Side-chain swaps in a nanobody against an archaeal PIN domain

The target is a PIN domain-containing protein from a Micrarchaeota archaeon: MRKVLLDTNFLLVPYQFKVDIFTQVEELLEQAHAFIVPSGVIRELENLAKGKGKEGAAARFGIKLIRHHNPEKVESSGNVDDWILSYAKETGAIVATNDRKLRVKLKKNNVKVISLLSRSRVGVV

The starting nanobody, numbered sequentially rather than by an antibody scheme, is: DVQLVESGGGLVNPGGSLRLSCAASGRTFSIYTMGWFRQAPGKEREFVVAIDAFGSTKDAVSLEGRFTISRDNAKNTVYLQINSLRPEDTAVYYCASGLVLLISGSSDAERYDYWGQGTLVTVSS

Computed backbone of the complex, before any changes:
Amino acid sequence: MRKVLLDTNFLLVPYQFKVDIFTQVEELLEQAHAFIVPSGVIRELENLAKGKGKEGAAARFGIKLIRHHNPEKVESSGNVDDWILSYAKETGAIVATNDRKLRVKLKKNNVKVISLLSRSRVGVV
Amino acid sequence: DVQLVESGGGLVNPGGSLRLSCAASGRTFSIYTMGWFRQAPGKEREFVVAIDAFGSTKDAVSLEGRFTISRDNAKNTVYLQINSLRPEDTAVYYCASGLVLLISGSSDAERYDYWGQGTLVTVSS
């Protein structure tokens, strides 16, 4: 079963753009998959959720989505981006992220990346 | 696949004001965080101000609120209003766009996907 790792900024998309990322990722992929959320991503969301404004609201909504979808949670350590890169290299996991720094590193290592493409759609980049 | 073109730079007197424009090409302008950076001669590029896809803004604290960003999604254009200009504001000003978190990431130039060519602002001394 192929794994899709969800990064912090990707989990903000459902609130920010009203896009159902879970449904759209399922439609993009040709085979069964499981969603994964690293513990470092959860901590980043929790920190953002303390903030005022739309990013904080988006983070609180992202946490709610994690509770509802109950994706596999994986313990991570150290820098979140570095851990994600290492994990994806070892497991072949797809990474869903909007972050350019992480995307460049992932693509250099032949990791498939999903990102926001428009106000209504995510896709492979 | 996004092109950014800055305009509005020039020579101004200290205490003056200037408005820079950044015209973007591409259908995805409305999902990006847009940022302004500047680079003085012999210095590294530094963060000035950013605006996310939803109109929220963040500026560099050291600039004391003299720099105001706005966006017009219908025109695919970002503006930088610079007030109370000082000789130390002399720099090339760059417009950038990316899927960047406003609070935690907008000051990191490496997170922006696309960059303009820059427009020179000179404040006489």

All structures and binding outcomes here are computed predictions, not measurements.

1. The starting design is the first template, and D108R + D113W swaps out two of its CDR3 aspartates. D108 forms a salt bridge with target K101, while D113 pairs with target R100 and R103. The variant is predicted to bind much less tightly than the template. It has no reliable pose, plausibly because it loses acids that complement a basic patch and adds a repelling charge.

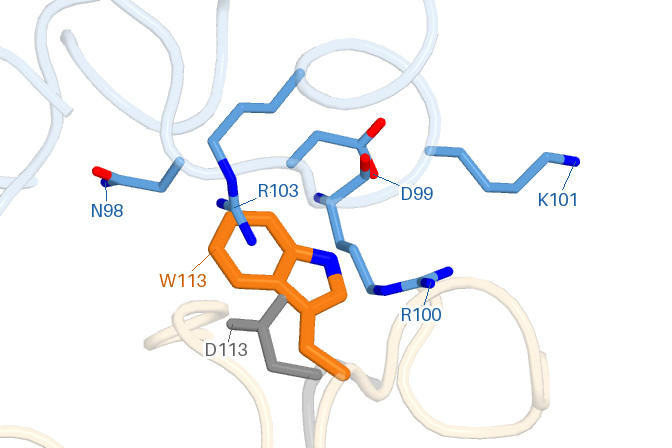
D113W overlaid on the template's pose near target R100, K101 and R103, with the old side chain gray, the new one orange and target residues blue. In every panel, a dashed line is a polar contact in that particular model; some don't hold up in repeat predictions, and the text doesn't count them.

2. In F54P + Y112F, the outgoing CDR2 phenylalanine rests against target Q16, F17 and K54, and the CDR3 tyrosine only grazes target R100. The pair appears strongly detrimental to predicted binding. No dependable complex emerges. Proline offers less packing surface and constrains the backbone, though the lost tyrosine hydroxyl could also matter.

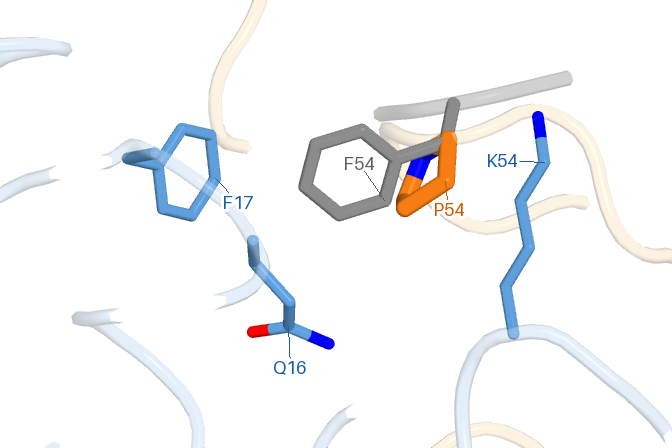
F54P beside target Q16, F17 and K54.

3. S104T + R111K makes two conservative swaps in CDR3. S104 has no lasting target contact, whereas R111 bridges to target D99 and lies against the like-charged target K101. After these swaps, the binder is expected to bind far more loosely. Its placement is uncertain. Lysine keeps the charge but may fail to reproduce arginine's broad, flat hydrogen-bonding group.

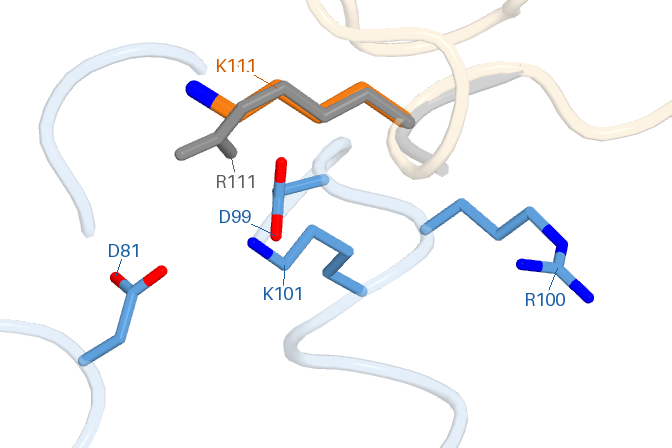
R111K overlaid on the template's pose near target D99, R100 and K101.

4. V100T + S104T puts threonine at two CDR3 positions, neither of which touches the target consistently. Predicted binding falls sharply. The model cannot settle on a pose, and the old contacts do not explain why. An effect on the loop's shape is one possibility.

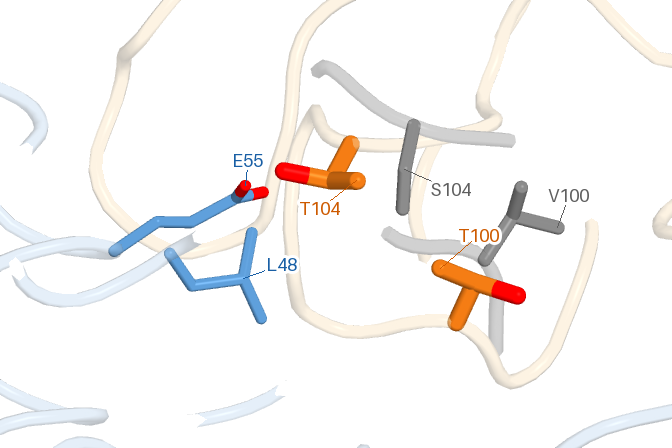
V100T + S104T overlaid on the template's pose, with target L48 and E55.

5. I103V + R111K shortens a CDR3 isoleucine that lies against target E55 and hydrogen-bonds to it through the backbone. It also replaces the arginine paired with target D99. The modelled complex is less tight than the template's, though the drop is milder than the earlier ones. The pose is again uncertain, and either reduced packing or an altered salt bridge could be responsible.

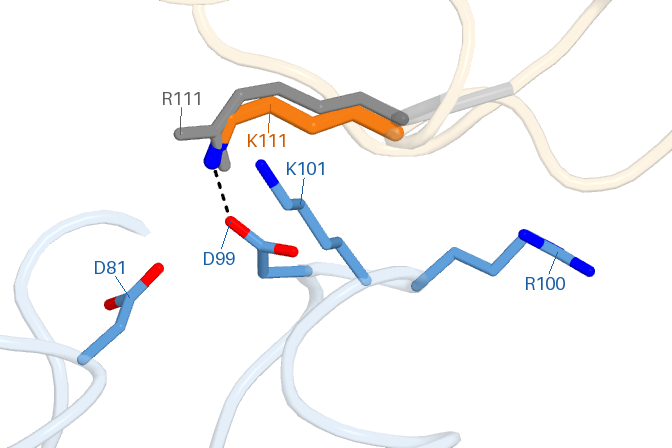
R111K beside target D81, D99, R100 and K101.

6. I31G + L99I changes two hydrophobic contacts. I31 in CDR1 nestles among target F17, L116, S118 and R119, and L99 in CDR3 touches target N98 and L116. In the prediction, these swaps appear highly detrimental. No convincing arrangement is found. Glycine removes a well-surrounded side chain, while isoleucine moves a branch closer to the backbone, so both may disturb the fit.

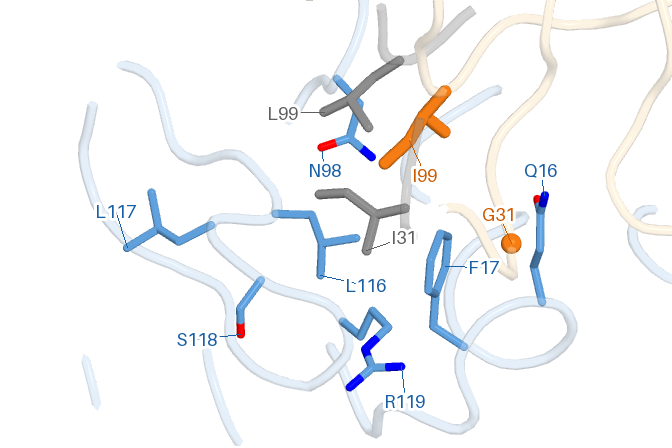
I31G + L99I near target F17, N98, L116, S118 and R119.

7. T28F + R111W introduces two aromatics. T28 in CDR1 just brushes target L117, and R111 supplies the salt bridge to target D99. The binder is now predicted to hold on much more loosely. Its position is unresolved. Tryptophan cannot replace the ion pair, and the added bulk at either site may be hard to accommodate.

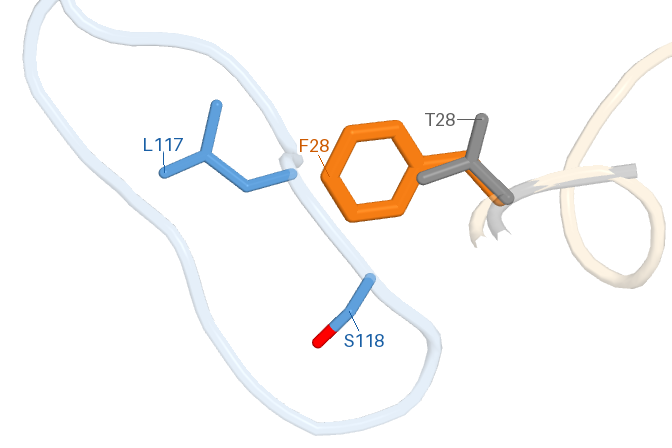
T28F overlaid on the template's pose near target L117 and S118.

8. F54Y + L101F adds a hydroxyl to the ring beside target Q16, F17 and K54, and enlarges a CDR3 leucine that contacts target N9 and L12. Computed binding is greatly reduced. With no trustworthy pose to inspect, crowding is only an inference, but both swaps add size where the binder already meets the target.

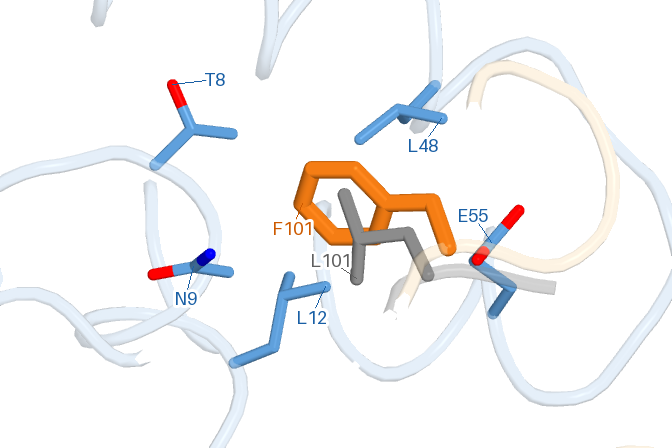
L101F beside target N9, L12, L48 and E55.

9. D108T + D113W returns to the aspartates paired with target K101, R100 and R103, this time with a neutral residue at 108. The complex is predicted to be far weaker than the template's. It lacks a well-defined pose. Charge reversal alone therefore seems unlikely to explain variant 1, since both variants lose the acids and introduce tryptophan.

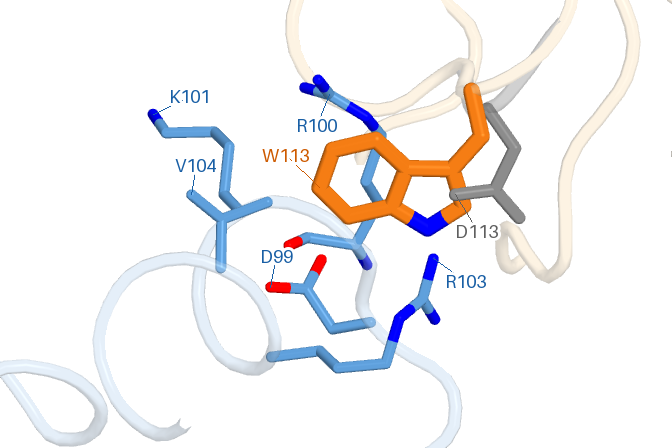
D113W overlaid on the template's pose near target R100, K101 and R103.

10. F54S + D108I replaces the ring against target Q16, F17 and K54, along with an acid that bridges to target K101. The combination appears very harmful to modelled binding. The binder finds no consistent placement. Serine probably leaves the packing surface uncovered, and isoleucine cannot pair with lysine.

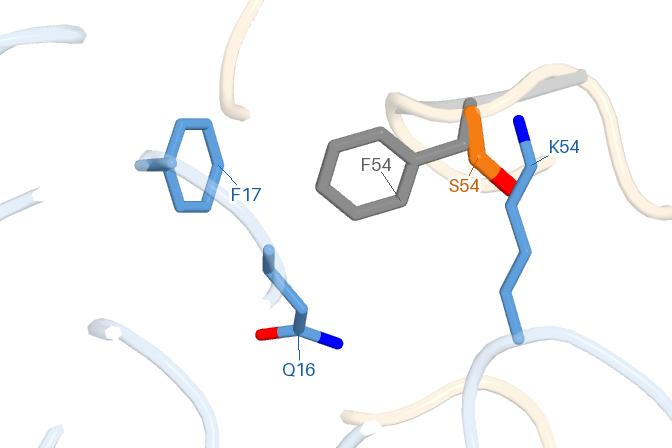
F54S overlaid on the template's pose near target Q16, F17 and K54.

11. F54T + Y112E swaps the same CDR2 ring for threonine and puts an acid where tyrosine skims target R100. After this, the binder is expected to bind much more weakly. No credible pose results. Threonine may be too short and polar here, and an acid near a basic patch need not help if the tyrosine it replaces supports the loop.

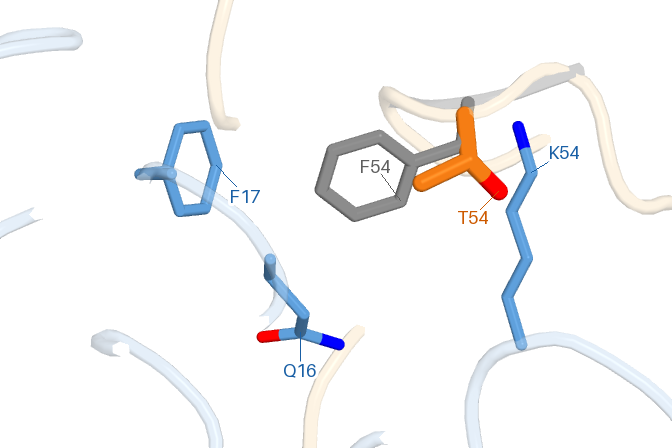
F54T overlaid on the template's pose near target Q16, F17 and K54.

12. F54L + V100T combines leucine at the site facing target Q16, F17 and K54 with threonine in place of a valine that has no regular target contact. Predicted binding improves, and this variant becomes the template. L54 keeps the packing against target Q16 and K54 and gains a backbone hydrogen bond to the latter. T100 hydrogen-bonds to target N98 and rests against it and target F17, which binder A53 now touches too.

Elsewhere, binder S104 gains a hydrogen bond to target E55, binder L102 trades its backbone bond to that residue for packing, and binder L101 leaves target L12. Leucine may let CDR2 seat better while threonine adds a polar anchor, but the credit cannot be divided. V100T also appears in variant 4, so its value may depend on the accompanying swap.

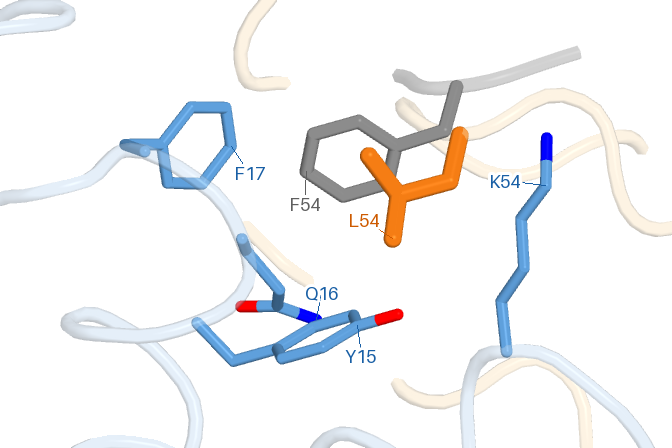
F54L beside target Y15, Q16, F17 and K54.

13. I103S + D108S places serine at the isoleucine lying against target E55 and at the aspartate paired with target K101. This complex is predicted to be much less tight than the new template's. Its geometry is uncertain. Serine could keep the backbone hydrogen bond at 103, but would probably give up both the packing and the salt bridge.

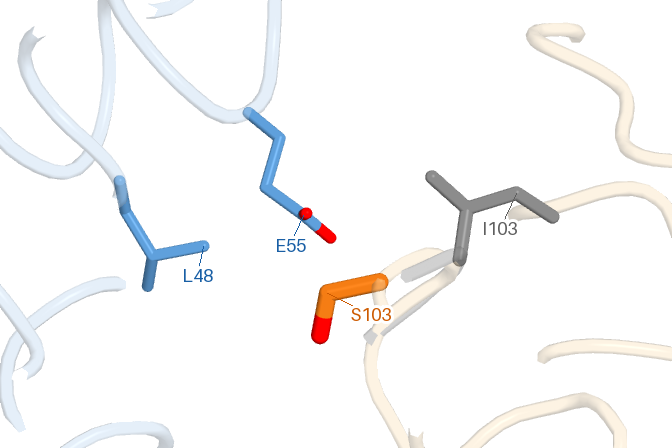
I103S overlaid on the template's pose near target L48 and E55.

14. S56K + R111K introduces lysine at a CDR2 serine that lightly touches target K54 and at the arginine bridging to target D99. The swaps appear strongly unfavorable for computed binding. The model offers no firm pose. Repulsion from target K54 may contribute, and R111K has now accompanied a loss with three different partners, which casts suspicion on it without isolating it.

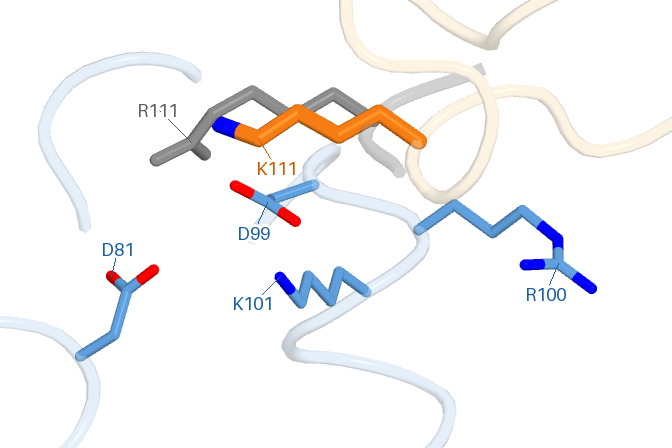
R111K near target D81, D99, R100 and K101.

15. A53V + I103V enlarges the CDR2 alanine touching target F17 and trims the isoleucine against target E55. With both swaps, the binder is predicted to bind far more loosely. It cannot be placed reliably. The shared I103V in variant 5 suggests that the longer side chain matters, although crowding at 53 cannot be excluded from this result.

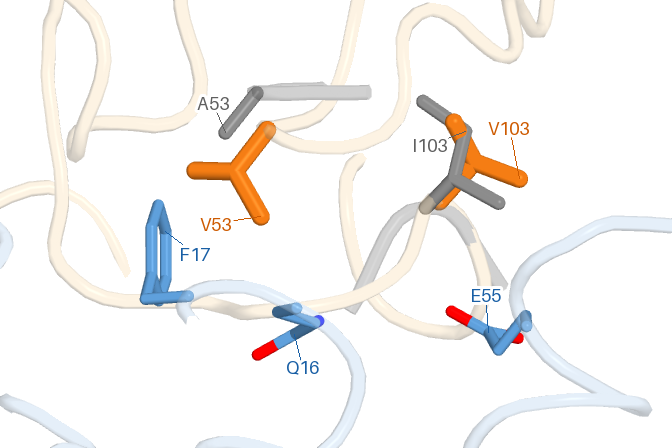
A53V + I103V overlaid on the template's pose near target Q16, F17 and E55.

16. R27I + A53V replaces a CDR1 arginine that makes no sustained target contact, together with the alanine beside target F17. Predicted binding improves greatly, and both swaps join the template. V53 reaches target Q16 as well as F17, while binder T100 loses its contact with target F17. Valine plausibly fills this space better, which points toward I103V as the problem in variant 15. I27 still makes no steady contact, but it could act indirectly through CDR1, so A53V cannot take sole credit.

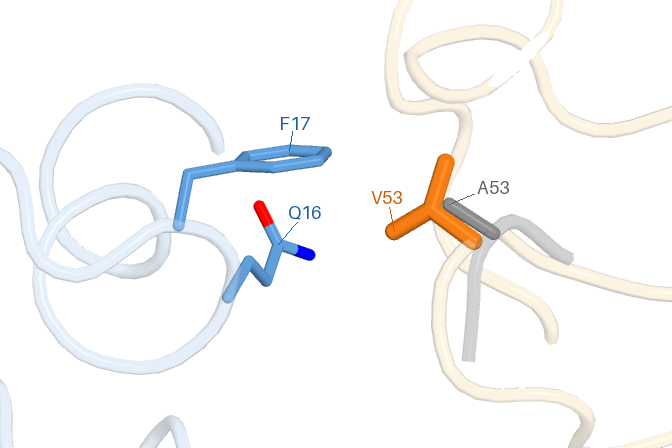
A53V beside target Q16 and F17.

17. I31P + D108T changes the isoleucine among target F17, L116, S118 and R119 and the acid facing target K101. The variant is expected to bind much less tightly than the template. No clear binding mode remains. Proline may distort CDR1 and reduce its packing, while threonine forfeits the salt bridge.

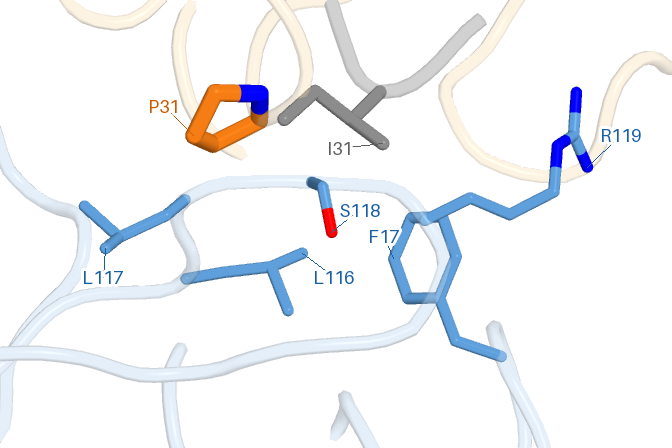
I31P beside target F17, L116, S118 and R119.

18. I31R + L99S makes two hydrophobic residues polar. I31 occupies the pocket by target F17 and L116, and L99 now leans only on target N98. The pair appears severely detrimental to predicted binding. The pose is unreliable. Arginine would bring charge into a partly nonpolar site beside target R119, and serine would probably lose leucine's packing.

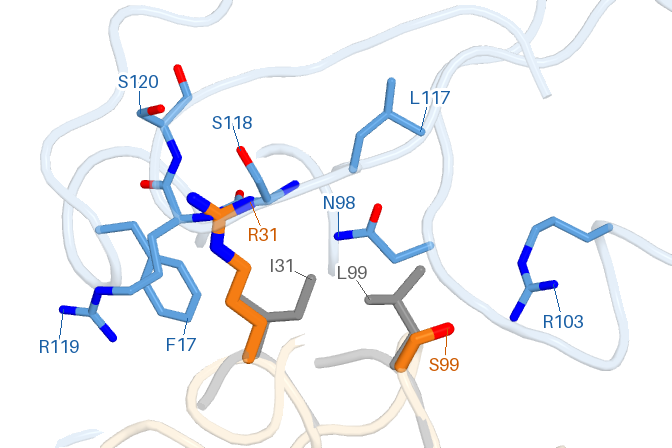
I31R + L99S overlaid on the template's pose near target F17, N98, S118 and R119.

The best design overall is variant 16, carrying R27I + A53V + F54L + V100T. It has a confidently modelled interface and is predicted to bind far better than the start: DVQLVESGGGLVNPGGSLRLSCAASGITFSIYTMGWFRQAPGKEREFVVAIDVLGSTKDAVSLEGRFTISRDNAKNTVYLQINSLRPEDTAVYYCASGLTLLISGSSDAERYDYWGQGTLVTVSS

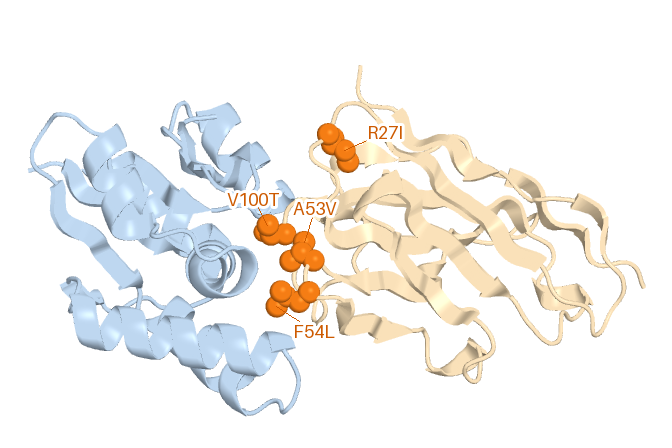
The whole final complex, with the target pale blue, the binder pale orange and side chains that differ from the start as orange spheres.

The predictions favor medium-sized aliphatic side chains around target F17. Binder I31 covers target F17, L116, S118 and R119, with neighboring S30 hydrogen-bonding to the last of these. Binder V53 meets target Q16 and F17, and binder L54 lies against target Y15, Q16 and K54. Isoleucine also accompanies the gain at binder position 27, though contacts do not explain its role.

In CDR3, the favored design sets L99 and a small hydrogen-bonding T100 against target N98. Binder L102 covers target N9, L12 and E55, while binder I103 and S104 hold target E55 through hydrogen bonds and, for isoleucine, packing. The charged patch calls for complementary partners: acids at binder positions 108 and 110 for target K101, an acid at 113 for target R103 and the nearby R100, and arginine at 111 for target D99.

On the binder, the predictions argue against removing D108 or D113, replacing R111 even with lysine, shortening I103, or putting glycine, proline or arginine at 31. Proline, serine, threonine and tyrosine at 54 likewise appear only in variants predicted to be weaker. Because every swap is tested with a partner, these are tendencies rather than separately established effects.